Substitutions in a nanobody directed at a PadR domain

The starting design was a nanobody of 126 residues, modelled against a bacterial protein containing an N-terminal domain of the PadR family of transcription regulators. Every structure here was predicted, and each verdict on binding came from scoring the modelled interface, with nothing measured. Residues are numbered sequentially along each chain, without an antibody numbering scheme.

Target sequence: MGQRDDQNANLIRGNTELLVLGVLRDGPAYGYSIAREIERRAQGVISLKQGSIYPLLYALEEDGLVSSEWSTPVRGERPRRMYRITESGLADLERRLDLFIRFSNAVRHVVPPLEEGS

Starting nanobody: QVQLQESGGGLVQAGGSLRLSCAASGSNFRILFGGWYRQAPGKEREFVAGIALSGQTFYADSVKGRFTISRDNAKNTVYLQMNSLKPEDTAVYYCAVEARIYATSPGEEDEVLEYWGQGTQVTVSS

Modelled complex:
Amino acid sequence: MGQRDDQNANLIRGNTELLVLGVLRDGPAYGYSIAREIERRAQGVISLKQGSIYPLLYALEEDGLVSSEWSTPVRGERPRRMYRITESGLADLERRLDLFIRFSNAVRHVVPPLEEGS
Amino acid sequence: QVQLQESGGGLVQAGGSLRLSCAASGSNFRILFGGWYRQAPGKEREFVAGIALSGQTFYADSVKGRFTISRDNAKNTVYLQMNSLKPEDTAVYYCAVEARIYATSPGEEDEVLEYWGQGTQVTVSS
């Protein structure tokens, strides 16, 4: 795997982690709900494999940015982990969002929109 | 990718015991949650017992105190010890595991997937 592919994977992961934290800022959720909510809010622009959300959640929990507890979403079904953003996760979300906004602004300065008839 | 083989079902008298085994095979995986489910004729499948990677266990109210779930990580096997069996425990028992599949190719991501066994019949006679 080349260095370029590693950098692309890191960028995608970092952006997906931001989205996960954003959903959890609005309230605790099960992993499957987070993936669906991201796709719903992104209006189909972002497609996530449902199984791929869980390794991201585990990494965020290991870093202390989210926590989880076992809960049963539907009576008679297996228990599942309900995730919640932590205080550290909220701070990290704000940092990531600020960096994204700064990057977006920098891109617009380097590649400004085409000038319309002036 | 992961295959499950169930064993240990059969016919037993009320008050008896059975031990179910669910052996997972495959490469580059880890069981995150192992569970047993059952379905009696004409009824919906229900959760019976589960065990997390941490060793934490979960039981349906109807089996608490009678069933014990365990796992052997070295053998990738989940066990269900069923004691004090009752006729109402008669059902097809299914093993299911939630497994993390580790990516082996550059640019691929790990996934968490669920796998199911084919089921094993447990019949408890009065």
């Amino acid at each position: 795997m080349g260095q370029r592919d590693d950098q692309n994977a890191n960028l995608i992961r970092g952006n997906t982690e931001l989205l996960v934290l954003g959903v959890l800022r609005d309230g605790p959720a099960y992993g499957y709900s987070i993936a669906r909510e991201i796709e719903r809010r992104a209006q189909g622009v972002i497609s996530l494999k449902q199984g791929s959300i869980y390794p991201l959640l585990y990494a965020l929990e290991e870093d202390g940015l989210v926590s989880s507890e076992w809960s049963t979403p539907v009576r008679g079904e297996r228990p599942r982990r309900m995730y919640r953003i932590t205080e550290s996760g909220l701070a990290d979300l704000e940092r990531r969002l600020d960096l994204f906004i700064r990057f977006s602004n920098a891109v617009r300065h380097v590649v400004p929109p085409l000038e319309e008839g002036s | 990718q992961v295959q499950l083989q169930e064993s240990g079902g059969g016919l037993v008298q009320a008050g008896g015991s059975l031990r179910l085994s669910c052996a997972a095979s495959g490469s580059n995986f880890r069981i995150l949650f192992g569970g047993w489910y059952r379905q009696a004729p004409g009824k919906e499948r229900e959760f019976v017992a589960g065990i997390a990677l941490s060793g934490q266990t979960f039981y349906a109210d109807s089996v608490k105190g009678r069933f014990t779930i365990s796992r052997d990580n070295a053998k990738n096997t989940v066990y269900l010890q069923m004691n004090s069996l009752k006729p109402e425990d008669t059902a097809v028992y299914y093993c299911a595991v939630e497994a993390r599949i580790y990516a082996t190719s550059p640019g691929e991501e790990d996934e968490v997937l669920e796998y199911w066994g084919q089921g094993t019949q447990v019949t408890v006679s009065s």

The nanobody lay across two patches. At the first, its F33, A52 and F58 packed against target W70, while its Y37 and F47 met the target loop around R78. Binder Q56 hydrogen-bonded to W70, and binder E98 formed a salt bridge with R78. At the second, CDR3 ran along a helix: binder V112 made a backbone hydrogen bond with target G51 and packed on Y54 and Y58, binder D110 rested on target P55, and binder E111 paired with target K49.

Each candidate was made from the best design so far, called the parent, and compared with it. All substitutions were in the nanobody.

The first candidate was F33→I + G107→S. In CDR1, F33 had packed on target W70, R78 and P79, while G107 in CDR3 only grazed target M1. The pair was far inferior by the score, and no reliable pose emerged. Losing a broad aromatic face was a plausible cause, although the serine could have contributed.

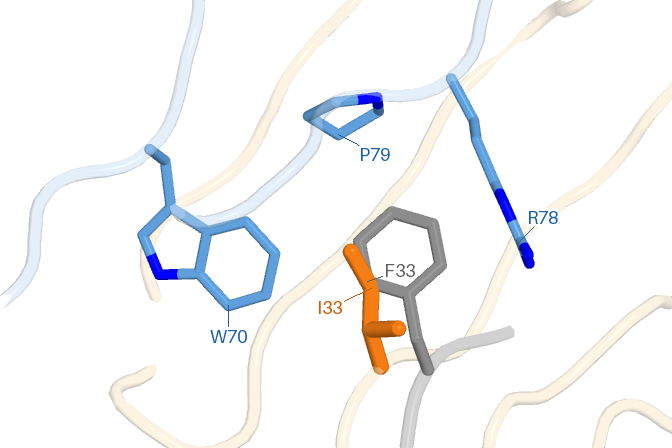
F33→I beside target W70, R78 and P79, with the old side chain gray, the new one orange and target residues blue. In every panel, a dashed line is a polar contact in that particular model; the discussion ignores those that don't recur across predictions.

F33→S + F58→L replaced the same phenylalanine and one in CDR2 that lay against target W70 and P79. This was predicted to impair binding severely. The complex could not be modelled with confidence, perhaps because two smaller side chains left much of that patch uncovered.

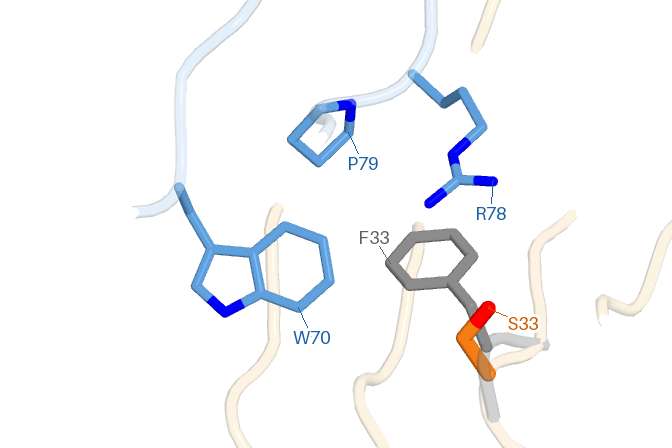
F33→S near target W70, R78 and P79, with the variant laid onto the parent's pose.

E98→Q removed the charge from the CDR3 residue paired with target R78. The score was essentially unchanged. The glutamine only brushed target Y54 and R78, but binder E114 gained a salt bridge with target R80, which may have compensated.

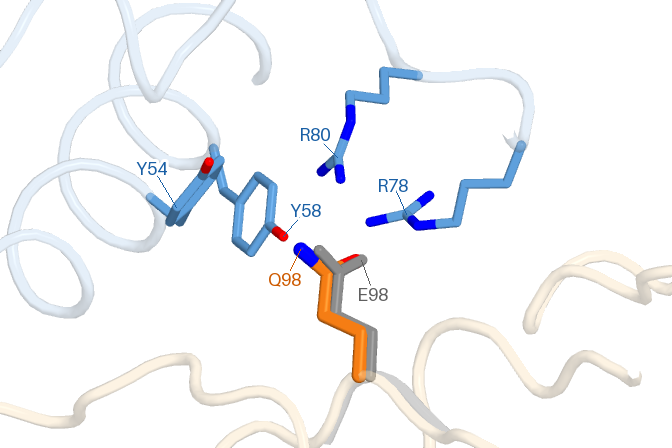
E98→Q with target Y54, Y58, R78 and R80.

R100→L + V112→F altered CDR3 along the helix. R100 had scarcely reached target P55 and Y58, whereas V112 held target G51, Y54 and Y58. The candidate was inferior by the score. Leucine packed on P55 and Y58, but phenylalanine settled on Y54 and P55 without the backbone bond to G51. Binder R30 gained bonds to target Y58 and E62, while binder Q56 and E111 lost theirs. The larger ring may have shifted the fit.

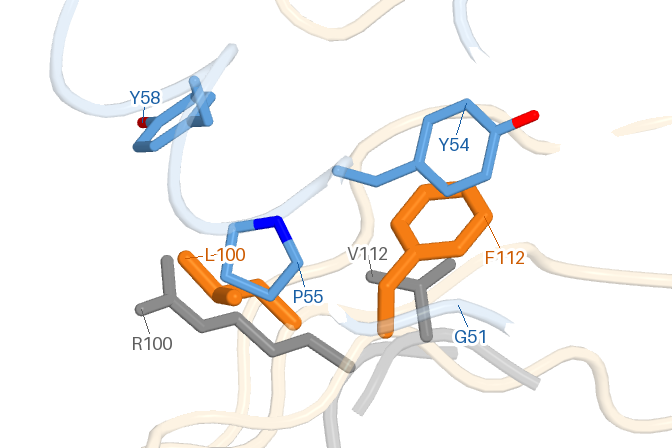
V112→F and R100→L with target G51, Y54, P55 and Y58.

Q56→I + R100→W changed that same lightly engaged arginine, along with the CDR2 glutamine bonded to target W70. The pair was predicted to improve binding and became the parent. Isoleucine made only glancing contact with W70, while tryptophan packed on target P55 and Y58. An aromatic ring suits proline and tyrosine surfaces, so this packing probably helped, though neither substitution was tested alone.

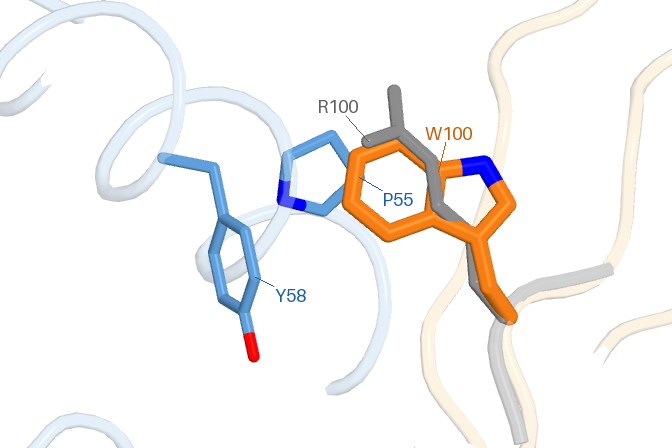
R100→W beside target P55 and Y58.

L32→D put an acid in CDR1, where the leucine now only skimmed target Y58. It was superior by the score and was carried forward. The aspartate had no steady target contact. Elsewhere, binder E98 added a salt bridge with target R80, and binder V112 lost its packing on target P55. The benefit may have been indirect, since the aspartate's own contacts did not explain it.

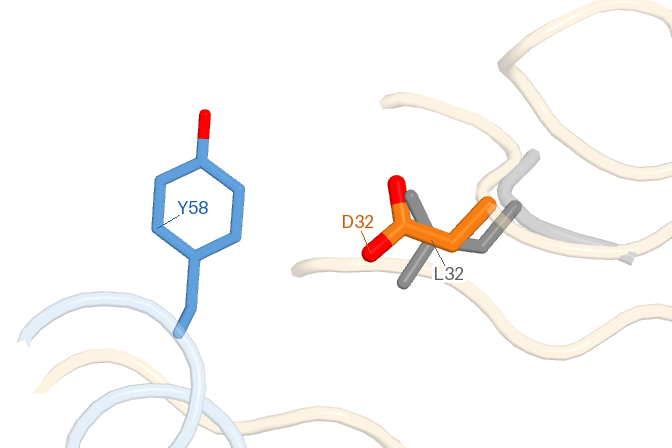
L32→D near target Y58.

Y102→F removed a hydroxyl from a CDR3 residue with no lasting hold on the target. The candidate scored level with the parent, which was kept. Phenylalanine also stayed clear of the target. Binder P106 gained packing on target M1 and binder E109 a hydrogen bond to target S52, without evident benefit.

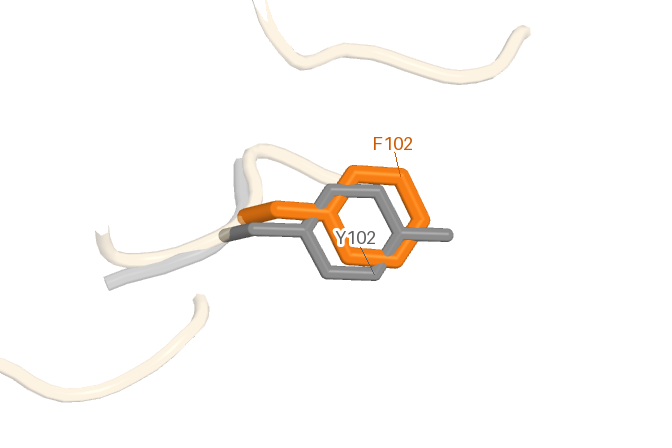
Y102→F, with no target residue close enough to be drawn.

E98→Q + E111→D changed the acid bridging target R78 and R80 and another lying against target K49 and G51. Together they were predicted to impair binding. Glutamine hydrogen-bonded to R78, which also gained a salt bridge from binder E114. The shorter aspartate bonded to the backbone of target G51 and S52 but left K49. Since E98→Q had been neutral earlier, position 111 was the likelier cause, although the parent had changed in between.

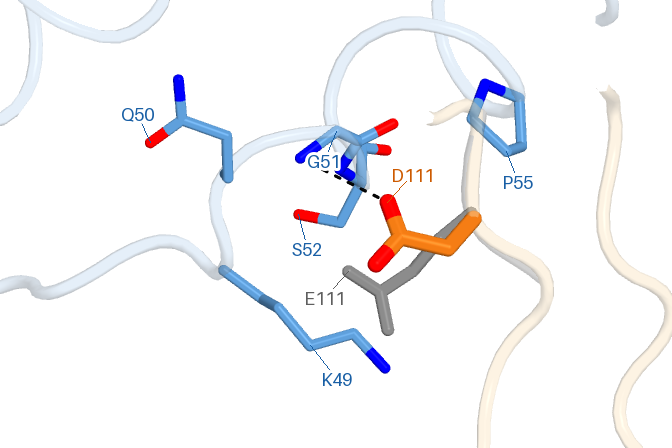
E111→D with target K49, Q50, G51, S52 and P55.

A52→Y enlarged a small CDR2 residue that sat against target W70. The result was far inferior by the score. Tyrosine packed on W70 and hydrogen-bonded to target R78 and the backbone of P79, but binder F33 lost its packing on both W70 and P79. The new ring apparently displaced a more valuable neighbour, a cost its own bonds could not repay.

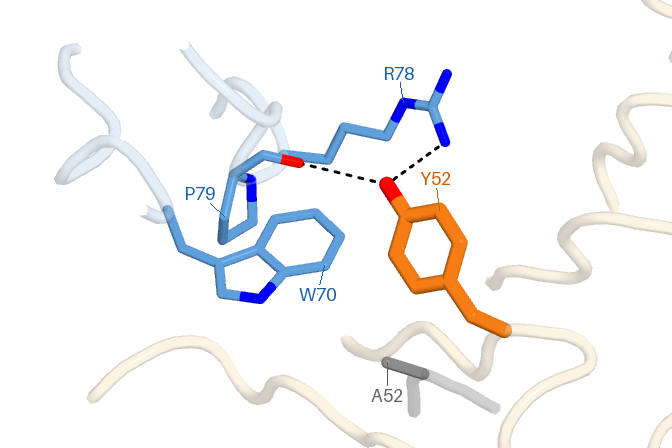
A52→Y among target W70, R78 and P79.

G107→N + L113→G changed two CDR3 residues, the glycine free of steady contact and the leucine just reaching target G51. Predicted binding was impaired. Neither replacement engaged the target, and binder E98 lost its bridge to target R80. Moving a glycine can alter a loop's preferred shape, but the contacts left the cause uncertain.

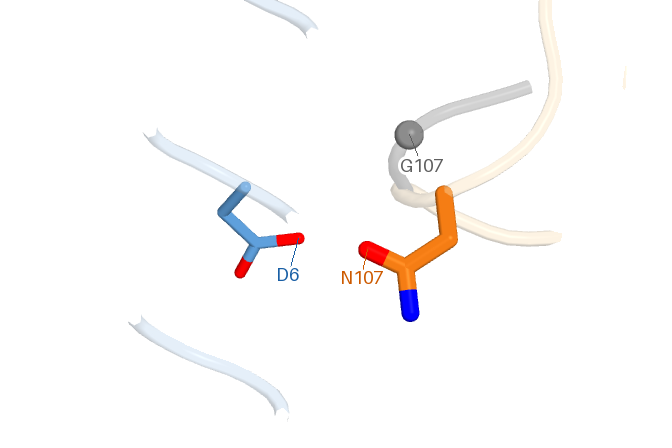
G107→N near target D6, with the parent laid onto the new pose.

E98→D + W100→Y shortened the acid paired with target R78 and R80 and exchanged the ring lying on target P55 and Y58. This candidate was superior by the score and became the parent. Aspartate kept only the R78 bridge, and tyrosine retained the packing on P55 and Y58. Target Y58 also gained a hydrogen bond from binder D32 and packing from binder V112. The smaller ring may have let these neighbours close in, though the credit belonged to the pair.

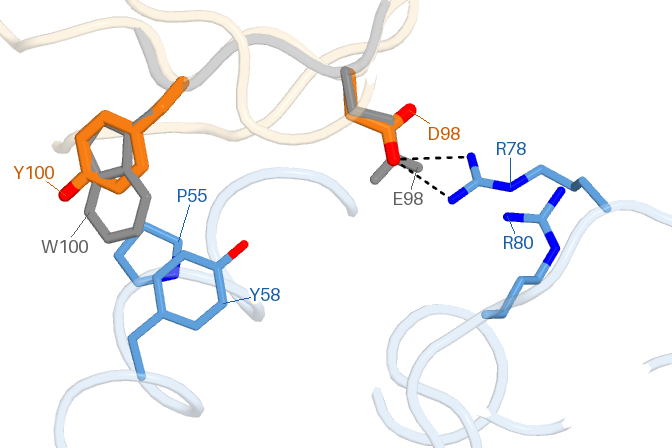
W100→Y and E98→D with target P55, Y58, R78 and R80.

F33→Y + D110→L added a hydroxyl to the ring against target W70, R78 and P79, and replaced the acid resting on target P55. The substitutions were predicted to impair binding. Both new residues kept the old contacts, while binder F58 gained target P73 and binder V112 gained P55. These contacts did not account for the decline or show which substitution caused it.

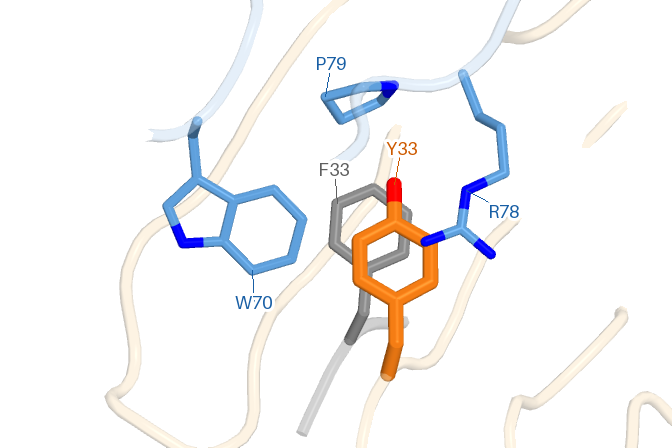
F33→Y beside target W70, R78 and P79.

E109→R reversed the charge of a CDR3 residue packed on target S52. It made no appreciable difference to the score, and the parent stayed. Arginine left S52 and lightly touched target I12, suggesting that the original contact contributed little.

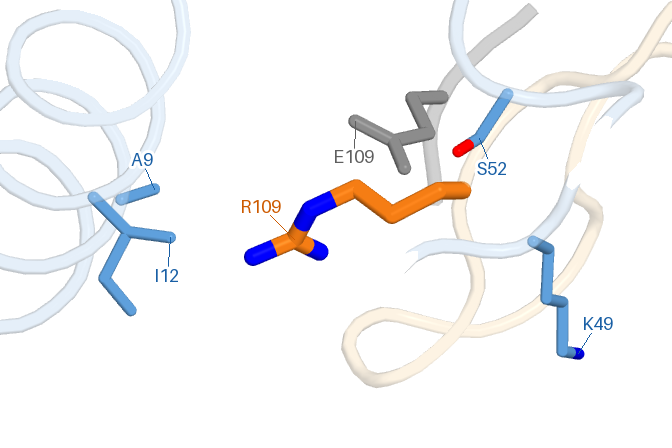
E109→R with target A9, I12, K49 and S52.

D32→L + I56→T restored leucine where aspartate was hydrogen-bonded to target Y58, and replaced the isoleucine at the edge of target W70. By the score, this was inferior. Leucine packed on Y58 in place of the bond, and threonine made no steady contact. The result agreed with the earlier preference for aspartate at 32, though threonine may have shared the blame.

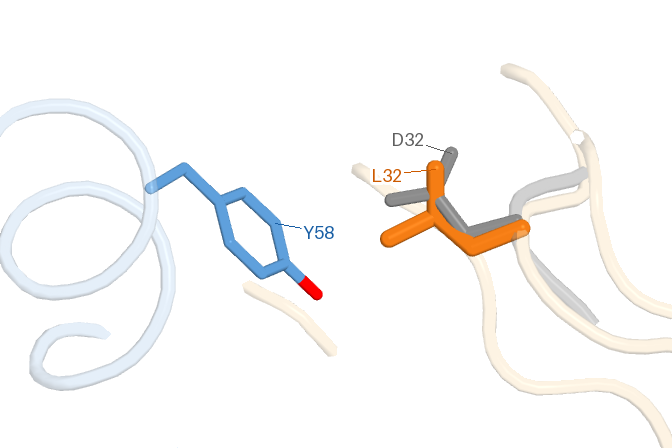
D32→L beside target Y58.

R30→P replaced a CDR1 arginine that just brushed target Y58. It was predicted to impair binding. Proline had no sustained contact, although binder E114 gained a salt bridge with target R78. Proline restricts the backbone, so it may have disturbed the loop carrying binder D32 and F33.

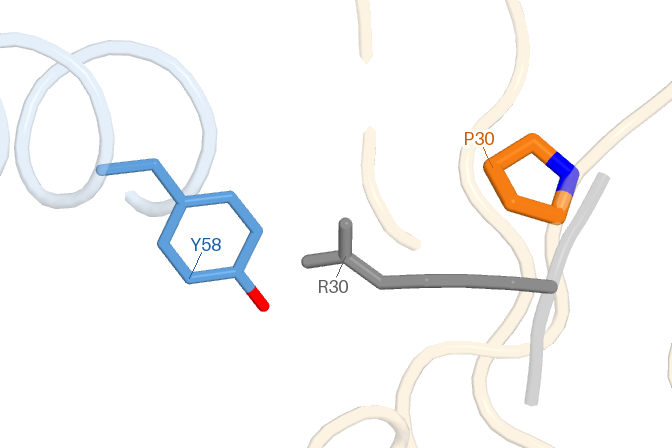
R30→P near target Y58.

Y100→F removed the hydroxyl from the ring on target P55 and Y58. Predicted binding was about the same, and tyrosine was retained. Phenylalanine packed on both residues, implying that the hydroxyl was dispensable.

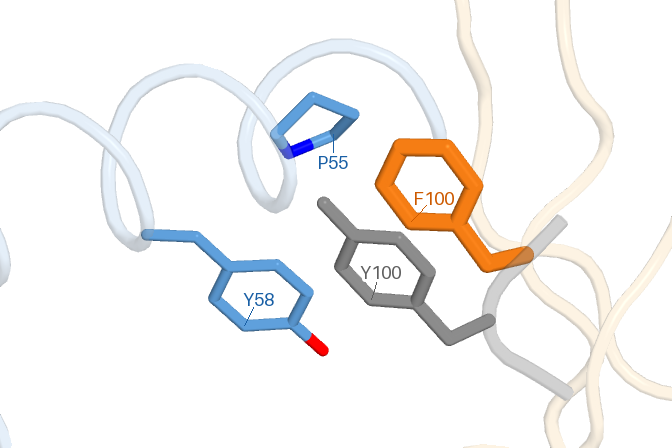
Y100→F against target P55 and Y58.

F33→E + Y100→R put charges in place of two rings, one on target W70, R78 and P79 and the other on target P55 and Y58. The candidate was far inferior by the score and yielded no dependable pose. The starting design had accommodated arginine at 100, so suspicion fell mainly on glutamate, which could hardly replace an aromatic face even with target R78 nearby.

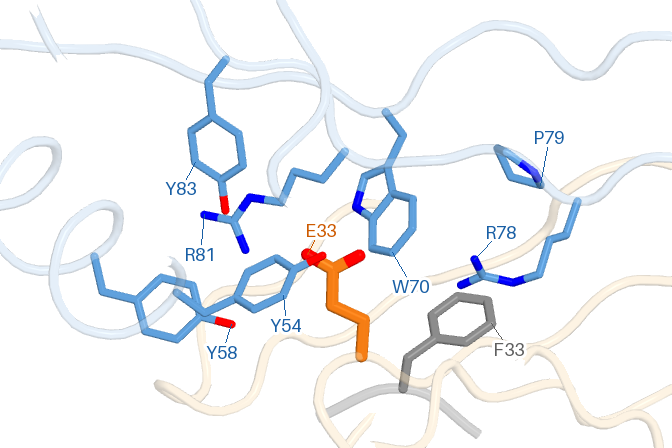
F33→E amid target residues including Y54, Y58, W70, R78 and P79.

R30→M + F58→W changed the arginine at the fringe of target Y58 and enlarged the ring on target W70 and P79. The score was comparable to the parent's, and neither was kept. Tryptophan extended its packing to target P73, methionine made no steady contact, and binder D32 gained packing on Y58. The apparent tolerance of methionine suggested that proline's earlier cost came from its backbone more than from losing arginine.

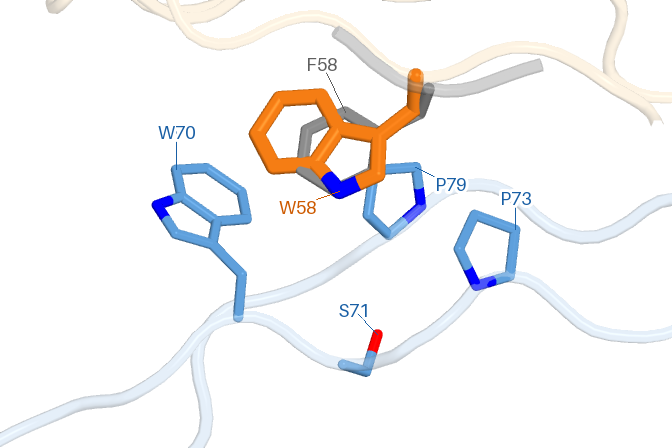
F58→W with target W70, S71, P73 and P79.

The best design overall carried L32→D + Q56→I + E98→D + R100→Y. It was far superior to the start by the score, and its interface was predicted with confidence.

Final nanobody: QVQLQESGGGLVQAGGSLRLSCAASGSNFRIDFGGWYRQAPGKEREFVAGIALSGITFYADSVKGRFTISRDNAKNTVYLQMNSLKPEDTAVYYCAVDAYIYATSPGEEDEVLEYWGQGTQVTVSS

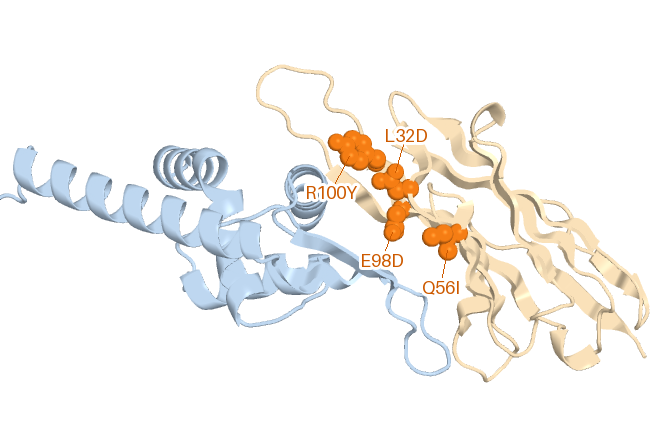
The final complex, with the target pale blue, the nanobody pale orange and side chains that differ from the start as orange spheres.

Around target W70, R78 and P79, the predictions favored aromatic packing: phenylalanine at binder position 33, phenylalanine or tryptophan at 58, and a small residue at 52 to leave room. Framework Y37 and F47 completed this patch but were never varied. An acid at binder 98 suited target R78, although its charge was not always needed.

Along the helix, they favored tyrosine or phenylalanine at binder 100 against target P55 and Y58, aspartate at 32 beside Y58, and valine at 112 with its backbone bond to target G51. Binder D110, E111 and L113 were best retained, on evidence from paired substitutions only, while 102 and 109 tolerated the changes tried. The predictions argued against nonaromatic residues at 33, bulk at 52, proline at 30, and new contacts gained at the expense of established packing.